Let's begin with a lysine. It sits in a short loop between helices of our target, a DNA polymerase beta-like N-terminal domain-containing protein from a Dehalococcoidia bacterium, and our starting antibody Fv meets it with hydrogen bonds from VL.

Here is the target: MVSNKEIAELFDSMASLLEIKGDSIFKIRAYRRAARIIEQLPTPLEQAIKDGVNLMSIPGIGKAISNKIEEMVSTGKVATYERLKGELSPRNL

And the starting Fv: VH: QVQLQQPGAELVKPGASVKMSCKASGYTFTRNTMTWVKQRPGQGLEWIGDIYTKQSSTNYNEKFKSKATLTVDTSSSTAYMQLRSLTSEDSAVYYCARPGSYGFSSGGAMAYWGQGTSVTVSS VL: DIVLTQSPVSLAVSLGQRATISCRASESVRWLMYDALYWYQQKPGQAPKLLIYRASNLASGIPARFSGSGSRTDFTLTIHPVEADDVATYYCQQNGRLPYTFGGGTKLEIK

The two are predicted to dock like this:
């Protein structure tokens, strides 16, 4: 079962990669905020998804972030993260 | 029972296209990735790309970006790969595969595989 | 692209003995908190079969005589004791960085 800590680290890592690329500060901040919210949730997101909870009901979790959480839980990878990581050298990380 | 059913063989002419299917059963199709892998004798295995079926989100190996198109039909629980402008180098076995239960625990390891479709490109 | 170099290309091992197969990555295969390195077994005419995920975790239904070890760039698949059913080609695979890549394969035979 993926932990909320692992999901939060995904968003922190995506934010860090976007910072390296010089991407939108609003997108970077949204991912950082999502990571902090996820870390503090009392209920595992994997269980919430299995229970049919609408993740967008969580303040600060929009559609794009909700979709990425579900993708991570379901598949173990997130296409956006894979593309960002593939565009950058491991040394820049 | 997770099952991925692929047609066994396709015989096609150079320059043509082929669209092959991977029909899934025994799991929730819309919450998983479908991965496609090419195997030529003597050249080993090559990752072509994958598609997350809920959003049709794709990642392609750049080597195959102009060759392959991945799609899904959620109503039939079927993933498709179309290969275009076929040459003899496209003659291979093509597998579809997906991660095991809770793909995150395996890191997206391909726990389930179809039997493969053998594509032969000949004049 | 991360190149996975397997060695040896082939090996012959007596029944009951240890087989050791190496996979060396040209760059780290780390993905977030784990090494994204996988081992597959393939017999002629069959699809690959997952043996080991995340470098060292035994896949469901795989006998405990298979084990994986290593980290970042250097990985090993060990089979001990080797049985007749283990005659196959073994591939390592990484999904830590796009594009995902496979090793060239190691053919195991019984001598």
């Amino acid at each position: 079962m993926v932990s909320n800590k692992e999901i939060a680290e995904l968003f922190d890592s995506m934010a860090s990669l976007l910072e390296i690329k010089g991407d939108s500060i609003f997108k970077i901040r949204a991912y950082r905020r999502a990571a902090r919210i996820i870390e503090q949730l009392p209920t595992p997101l994997e269980q919430a998804i299995k229970d049919g909870v609408n993740l967008m009901s969580i303040p600060g979790i929009g559609k794009a972030i909700s979709n990425k959480i579900e993708e991570m839980v379901s598949t173990g990878k997130v296409a956006t993260y894979e593309r960002l990581k593939g565009e950058l050298s491991p040394r820049n990380l | 029972q997770v099952q991925l059913q692929q047609p066994g063989a396709e015989l096609v002419k150079p320059g043509a296209s082929v669209k092959m299917s991977c029909k899934a059963s025994g799991y929730t199709f819309t919450r998983n990735t479908m991965t496609w892998v090419k195997q030529r004798p003597g050249q080993g295995l090559e990752w072509i790309g994958d598609i997350y079926t809920k959003q049709s989100s794709t990642n392609y190996n750049e080597k195959f970006k102009s060759k392959a198109t991945l799609t899904v039909d959620t109503s039939s629980s079927t993933a498709y790969m179309q290969l275009r402008s076929l040459t003899s180098e496209d003659s291979a076995v093509y597998y579809c595969a997906r991660p095991g239960s809770y793909g995150f625990s395996s890191g997206g390891a391909m726990a389930y595989w179809g039997q493969g479709t053998s594509v032969t490109v000949s004049s | 692209d991360i190149v996975l170099t397997q060695s040896p290309v082939s090996l012959a091992v007596s029944l009951g003995q240890r087989a050791t197969i190496s996979c060396r990555a040209s760059e780290s295969v780390r993905w977030l908190m784990y090494d994204a390195l996988y081992w597959y077994q393939q017999k002629p005419g069959q699809a690959p079969k997952l043996l080991i995920y995340r470098a060292s975790n035994l896949a469901s239904g795989i006998p405990a005589r298979f084990s994986g070890s290593g980290s970042r760039t250097d990985f090993t698949l060990t089979i001990h004791p080797v049985e007749a059913d283990d005659v196959a080609t073994y591939y390592c695979q990484q999904n830590g960085r796009l594009p995902y890549t496979f090793g060239g394969g190691t053919k195991l035979e019984i001598k």

That lysine is K77. Antibody residues always carry VH or VL and are numbered sequentially along each chain; unprefixed residues belong to the target. Every structure and binding effect here is computed by a model, not measured. Each candidate is built on the best design so far, the template.

## Candidate 1

For predicted binding to the target, VH Y52K + VH S57H + VL R97L is inconsequential. In CDR-H2, VH K52 keeps the tyrosine's packing against E71 and T75 and adds a salt bridge to E71, while VH H57 rests on A79, which the serine only grazed. In CDR-L3, VL L97 still lies against K85 but gives up the arginine's contact with P90 and its hydrogen bonds to the backbone of K85 and L88. Gains and losses may cancel. The template stays.

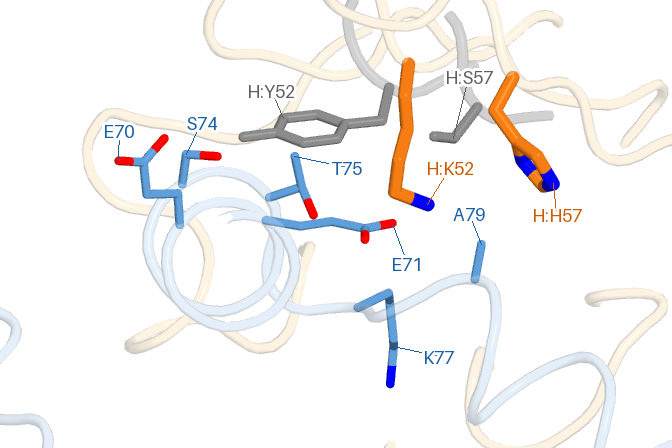
VH Y52K and VH S57H, with old side chains in gray, new ones in orange, and target residues including E71, T75 and A79 in blue. Only one of the repeated predictions is pictured each time, with dashes for its possible hydrogen bonds; a bond that most other predictions lack is treated as absent in the text.

## Candidate 2

It seems that VH R31K, placed in the template, is favorable to predicted binding. Arginine and lysine both form a salt bridge from CDR-H1 to E70, so the local contact doesn't explain the gain. Elsewhere, VH F104 picks up packing against V73, perhaps through a small adjustment in fit. We carry VH R31K forward.

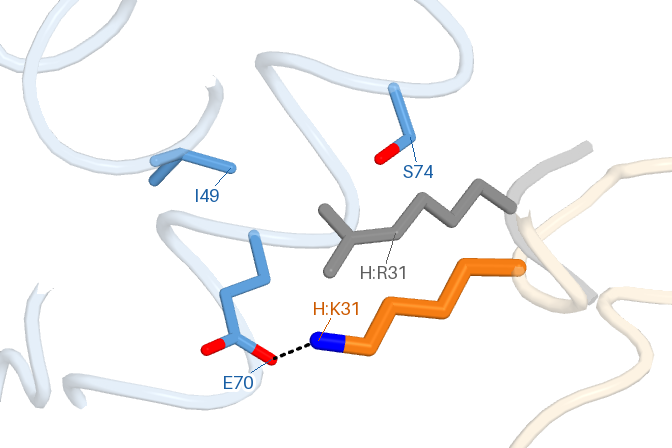
VH R31K with target I49, E70 and S74.

## Candidate 3

The VH S57L + VL R30V + VL Y34D variant probably binds far worse, according to the model. In the template, VH S57 grazes A79, the backbone of VL R30 hydrogen-bonds to K85, and VL Y34 hydrogen-bonds to K77. The variant cannot be placed reliably, so its contacts are unknown. Together, the CDR-L1 mutations make that loop more negative near E6 and E9, a plausible problem, but we can't single out a mutation. We keep the template.

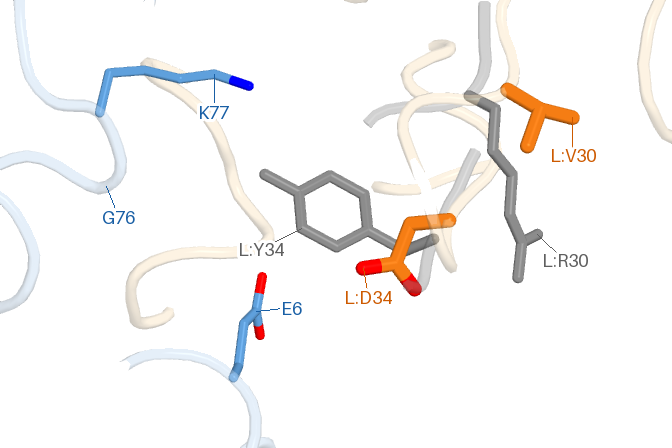
VL Y34D and VL R30V, laid onto the template's pose, with target E6, G76 and K77.

## Candidate 4

So here's the deal with VH N59I: it is predicted to bind far worse. This CDR-H2 asparagine hydrogen-bonds to R83. Isoleucine is branched and nonpolar, with no way to make that side-chain bond, and the model finds no convincing arrangement for the complex. R83 appears to need a polar partner here, and the asparagine stays.

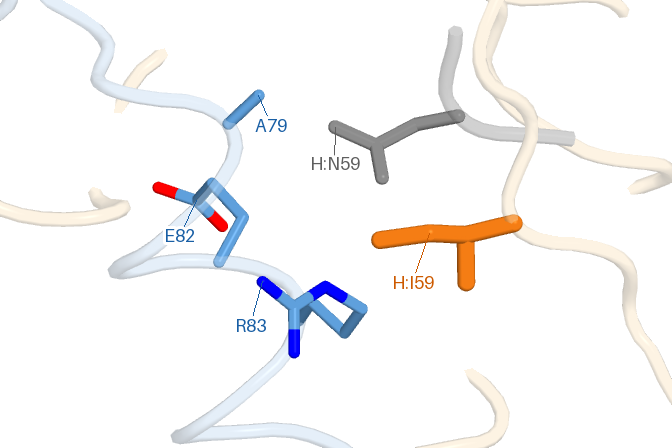
VH N59I with target A79, E82 and R83.

## Candidate 5

Predicted affinity for VL L98Y is severely compromised. The leucine in CDR-L3 nestles against E82 and R83, whereas tyrosine only brushes E82. Next door, VL R97 loses its hydrogen bond to the K85 backbone. The larger, rigid ring probably fits poorly against this helix and disturbs its neighbor. We leave it behind.

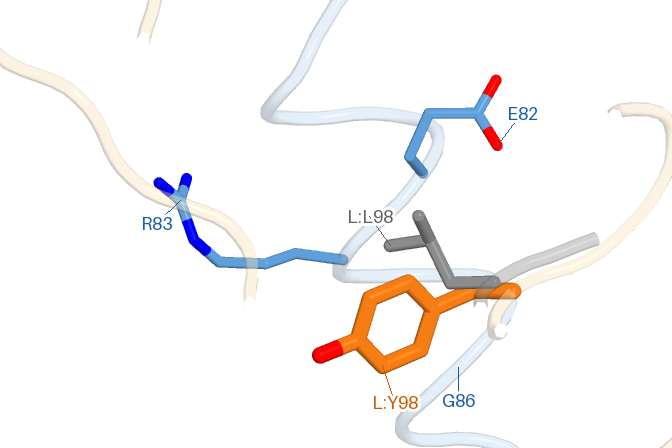
VL L98Y with target E82, R83 and G86.

## Candidate 6

For modelled binding, VH G108L makes little difference. The CDR-H3 glycine hardly reaches T75 and G76; leucine packs against T75 and K77, and VH N59 gains a hydrogen bond to the A79 backbone. But VH T33 loses its packing on T75, and K77 loses both its hydrogen bond with VL Y34 and its packing with VL N95. Extra bulk seems merely to trade contacts around the target's loop, so the glycine remains.

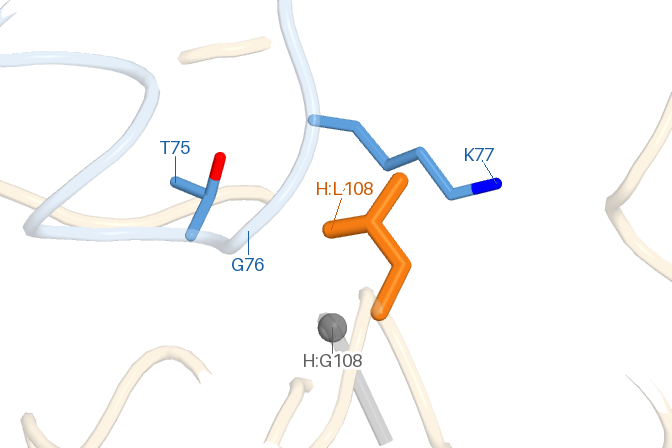
VH G108L with target T75, G76 and K77.

## Candidate 7

Placed in the template, VL L98R seems strongly unfavorable to predicted binding. You might picture arginine pairing with E82, but the leucine it replaces also lies against R83, which would repel it. There is no trustworthy pose to check. Taken with the tyrosine result, this suggests a preference for a compact, nonpolar side chain. We keep leucine.

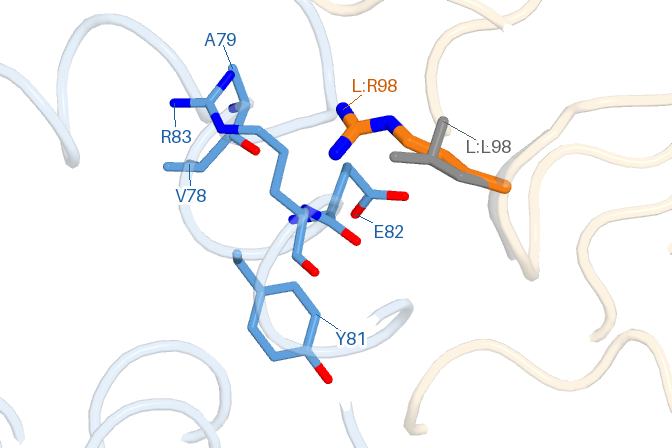
VL L98R, laid onto the template's pose, with target residues including Y81, E82 and R83.

## Candidate 8

The VH Y52E variant probably binds much worse, going by the prediction. Tyrosine covers E71 and T75; with glutamate, the model settles on no dependable pose. A likely reason is the negative charge brought toward E70 and E71. Losing the ring is a less persuasive explanation, since lysine was tolerated here in candidate 1. The template is unchanged.

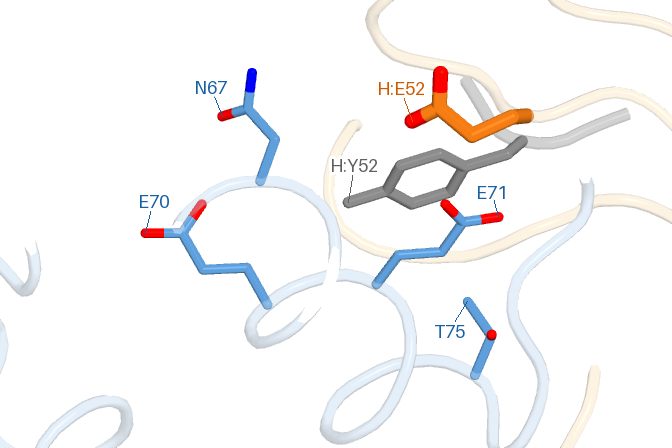
VH Y52E, laid onto the template's pose, with target N67, E70, E71 and T75.

## Candidate 9

So here's the deal with VH S57D: it is predicted to bind better. Where serine only skimmed A79, aspartate packs against it and forms a salt bridge with R83. Nearby, VH N59 gains packing on R83 and a hydrogen bond to the A79 backbone, and the backbone of VH G107 now bonds to K77.

Notice that CDR-H2 spans differently charged patches: VH position 52 faces a glutamate, while VH position 57 can reach an arginine. That probably explains why an acid suits this spot. VH S57D joins VH R31K in the template.

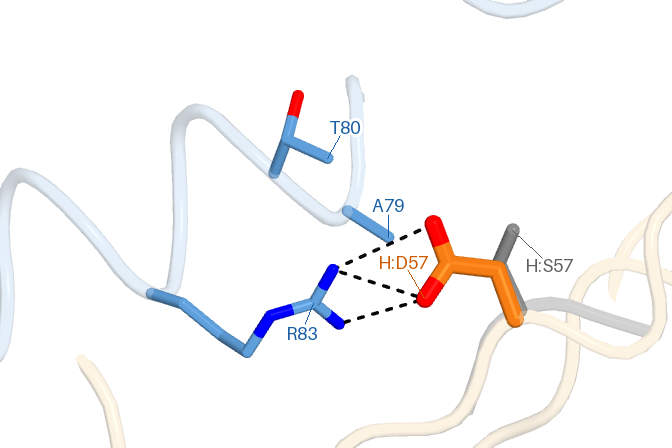
VH S57D with target A79, T80 and R83.

## Candidate 10

Predicted affinity for VH Y102K is essentially unaltered. The CDR-H3 tyrosine leans on K50, while the lysine finds no lasting contact with the target. Apparently that packing contributes little. With nothing gained, we retain the template.

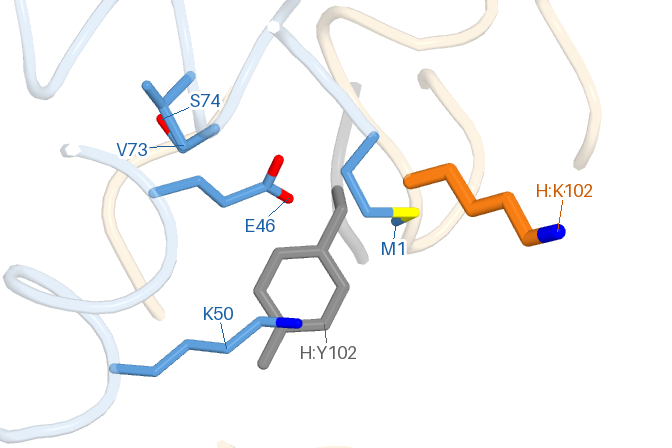
VH Y102K with target residues including E46, K50 and V73.

## Candidate 11

For predicted binding, VH Y52N + VH S105N + VL R54S is very harmful. In the template, VH S105 only skims M1, V2 and E46, and VL R54 scarcely meets E6, whereas VH Y52 packs against E71 and T75. Suspicion falls on VH N52, which may be too short to pack as tyrosine or lysine does. But the mutations come together and yield no reliable structure, so that remains a guess. None is kept.

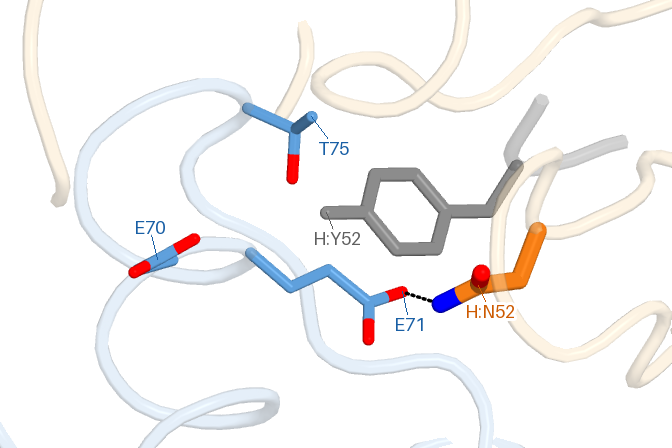
VH Y52N with target E70, E71 and T75.

## Candidate 12

It seems that VH K31L + VH Q55E + VL Y34R is inconsequential for predicted binding. In the current template, VH K31 only grazes E70, S74 and T75; leucine packs against E70. VH E55 puts a negative charge close to E71, which the glutamine merely brushed. VL R34 exchanges the tyrosine's hydrogen bond to K77 for a salt bridge with E6.

Elsewhere, VL W31 gains packing on L10, while VL M33 loses its packing on E6 and VH G107 its bond to K77. The new attractions may be offset by the repulsion and lost contacts. The template stands.

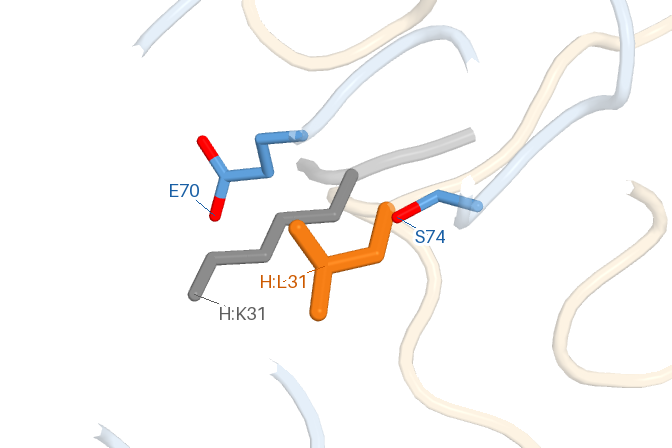
VH K31L with target E70 and S74.

## Candidate 13

The VL R30W variant probably binds about equally, the model says. This CDR-L1 position hydrogen-bonds to K85 through its backbone, and tryptophan preserves that bond, which may be why so different a side chain is tolerated. The bond from VH G107 to K77 disappears at no evident cost. We stay with arginine.

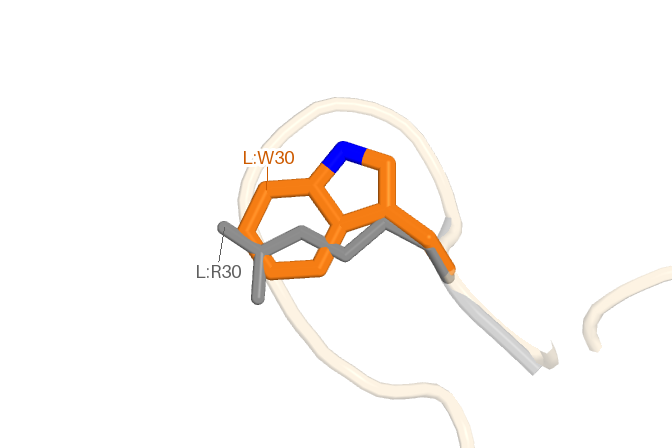
VL R30W, with no target residue near enough to be drawn.

## Candidate 14

Here's the deal with VH Y102G: it is expected to bind about the same. Removing the ring removes the packing against K50, leaving only a glancing contact with V73. Lysine and glycine now both suggest that this side chain is dispensable. Again, the template stays.

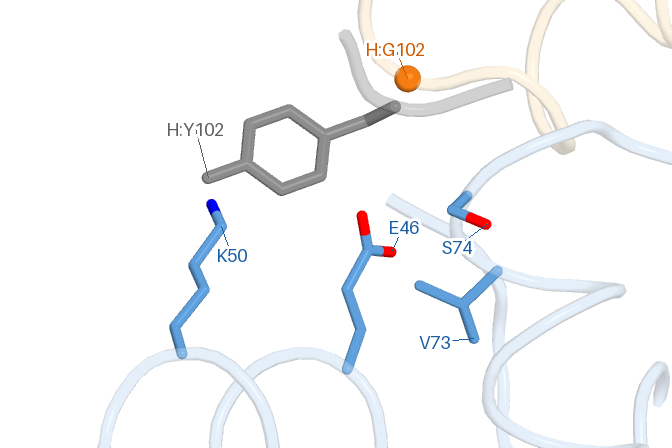
VH Y102G with target E46, K50, V73 and S74.

## Candidate 15

Predicted affinity for VH S101A + VH G103A + VL M33S is improved. In CDR-H3, VH A101 brushes S74 just as serine did. VH A103 keeps the glycine's backbone-to-backbone hydrogen bond with S74, extends that bonding to V73, and packs against T75. In CDR-L1, VL S33 gives up the methionine's packing on K5, E6 and E9 and just grazes E9.

Meanwhile, VL W31 gains contact with L10, and the hydrogen bonds from VH N59 to A79 and from VH G107 to K77 are lost. Alanine is less flexible than glycine, so VH A103 may steady the loop against the end of the helix, though no candidate isolates it. We keep all three mutations.

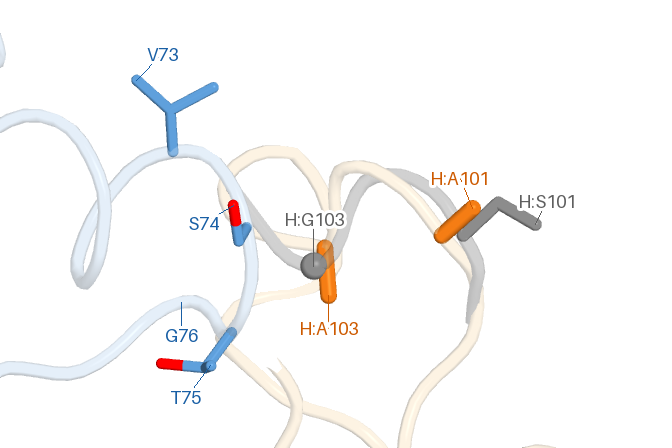
VH G103A and VH S101A with target V73, S74, T75 and G76.

## What the target wants

The best design carries VH R31K + VH S57D + VH S101A + VH G103A + VL M33S. It is predicted to bind far better than the starting Fv, and its interface is modelled with confidence.

Here is its sequence: VH: QVQLQQPGAELVKPGASVKMSCKASGYTFTKNTMTWVKQRPGQGLEWIGDIYTKQSDTNYNEKFKSKATLTVDTSSSTAYMQLRSLTSEDSAVYYCARPGAYAFSSGGAMAYWGQGTSVTVSS VL: DIVLTQSPVSLAVSLGQRATISCRASESVRWLSYDALYWYQQKPGQAPKLLIYRASNLASGIPARFSGSGSRTDFTLTIHPVEADDVATYYCQQNGRLPYTFGGGTKLEIK

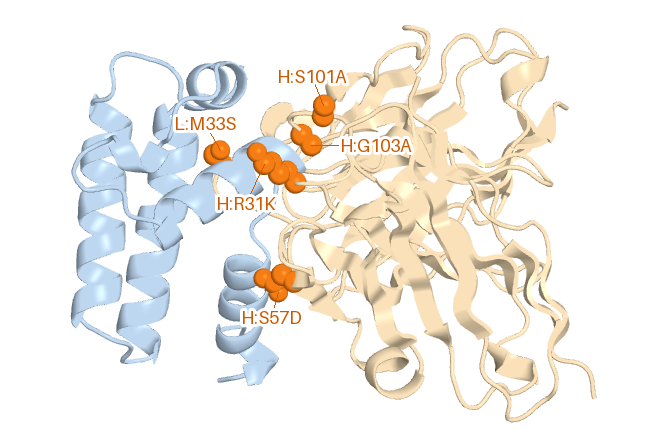
The whole final complex, with the target in pale blue, the Fv in pale orange, and side chains that differ from the start as orange spheres.

Let's return to our lysine. In the model, K77 is held by VL Y34 and VL N95. VL W31 lies across it, along with L10, M72, Y81 and E82, and joins VL Y100 in hydrogen-bonding to E82. VH F104 covers V2, E6, M72 and G76. Of these antibody residues only VL Y34 was varied, so the case for this largely aromatic group rests mainly on its contacts.

Around R83, the predictions favor aspartate at VH 57, a hydrogen-bonding asparagine at VH 59, and a compact leucine at VL 98. Facing E70 and E71, they favor lysine over arginine at VH 31, and a side chain at VH 52 that can pack without bringing negative charge; VH K54 supplies a further salt bridge. Near V73 to T75, they favor a small residue at VH 103 whose backbone pairs with the target's, with alanine supported as part of a combination.

VH 102 and VL 30 look permissive, and extra bulk at VH 108 brings no predicted gain. What the predictions tell us to avoid is an acid at VH 52, a nonpolar replacement at VH 59, and a bulky aromatic or positively charged side chain at VL 98.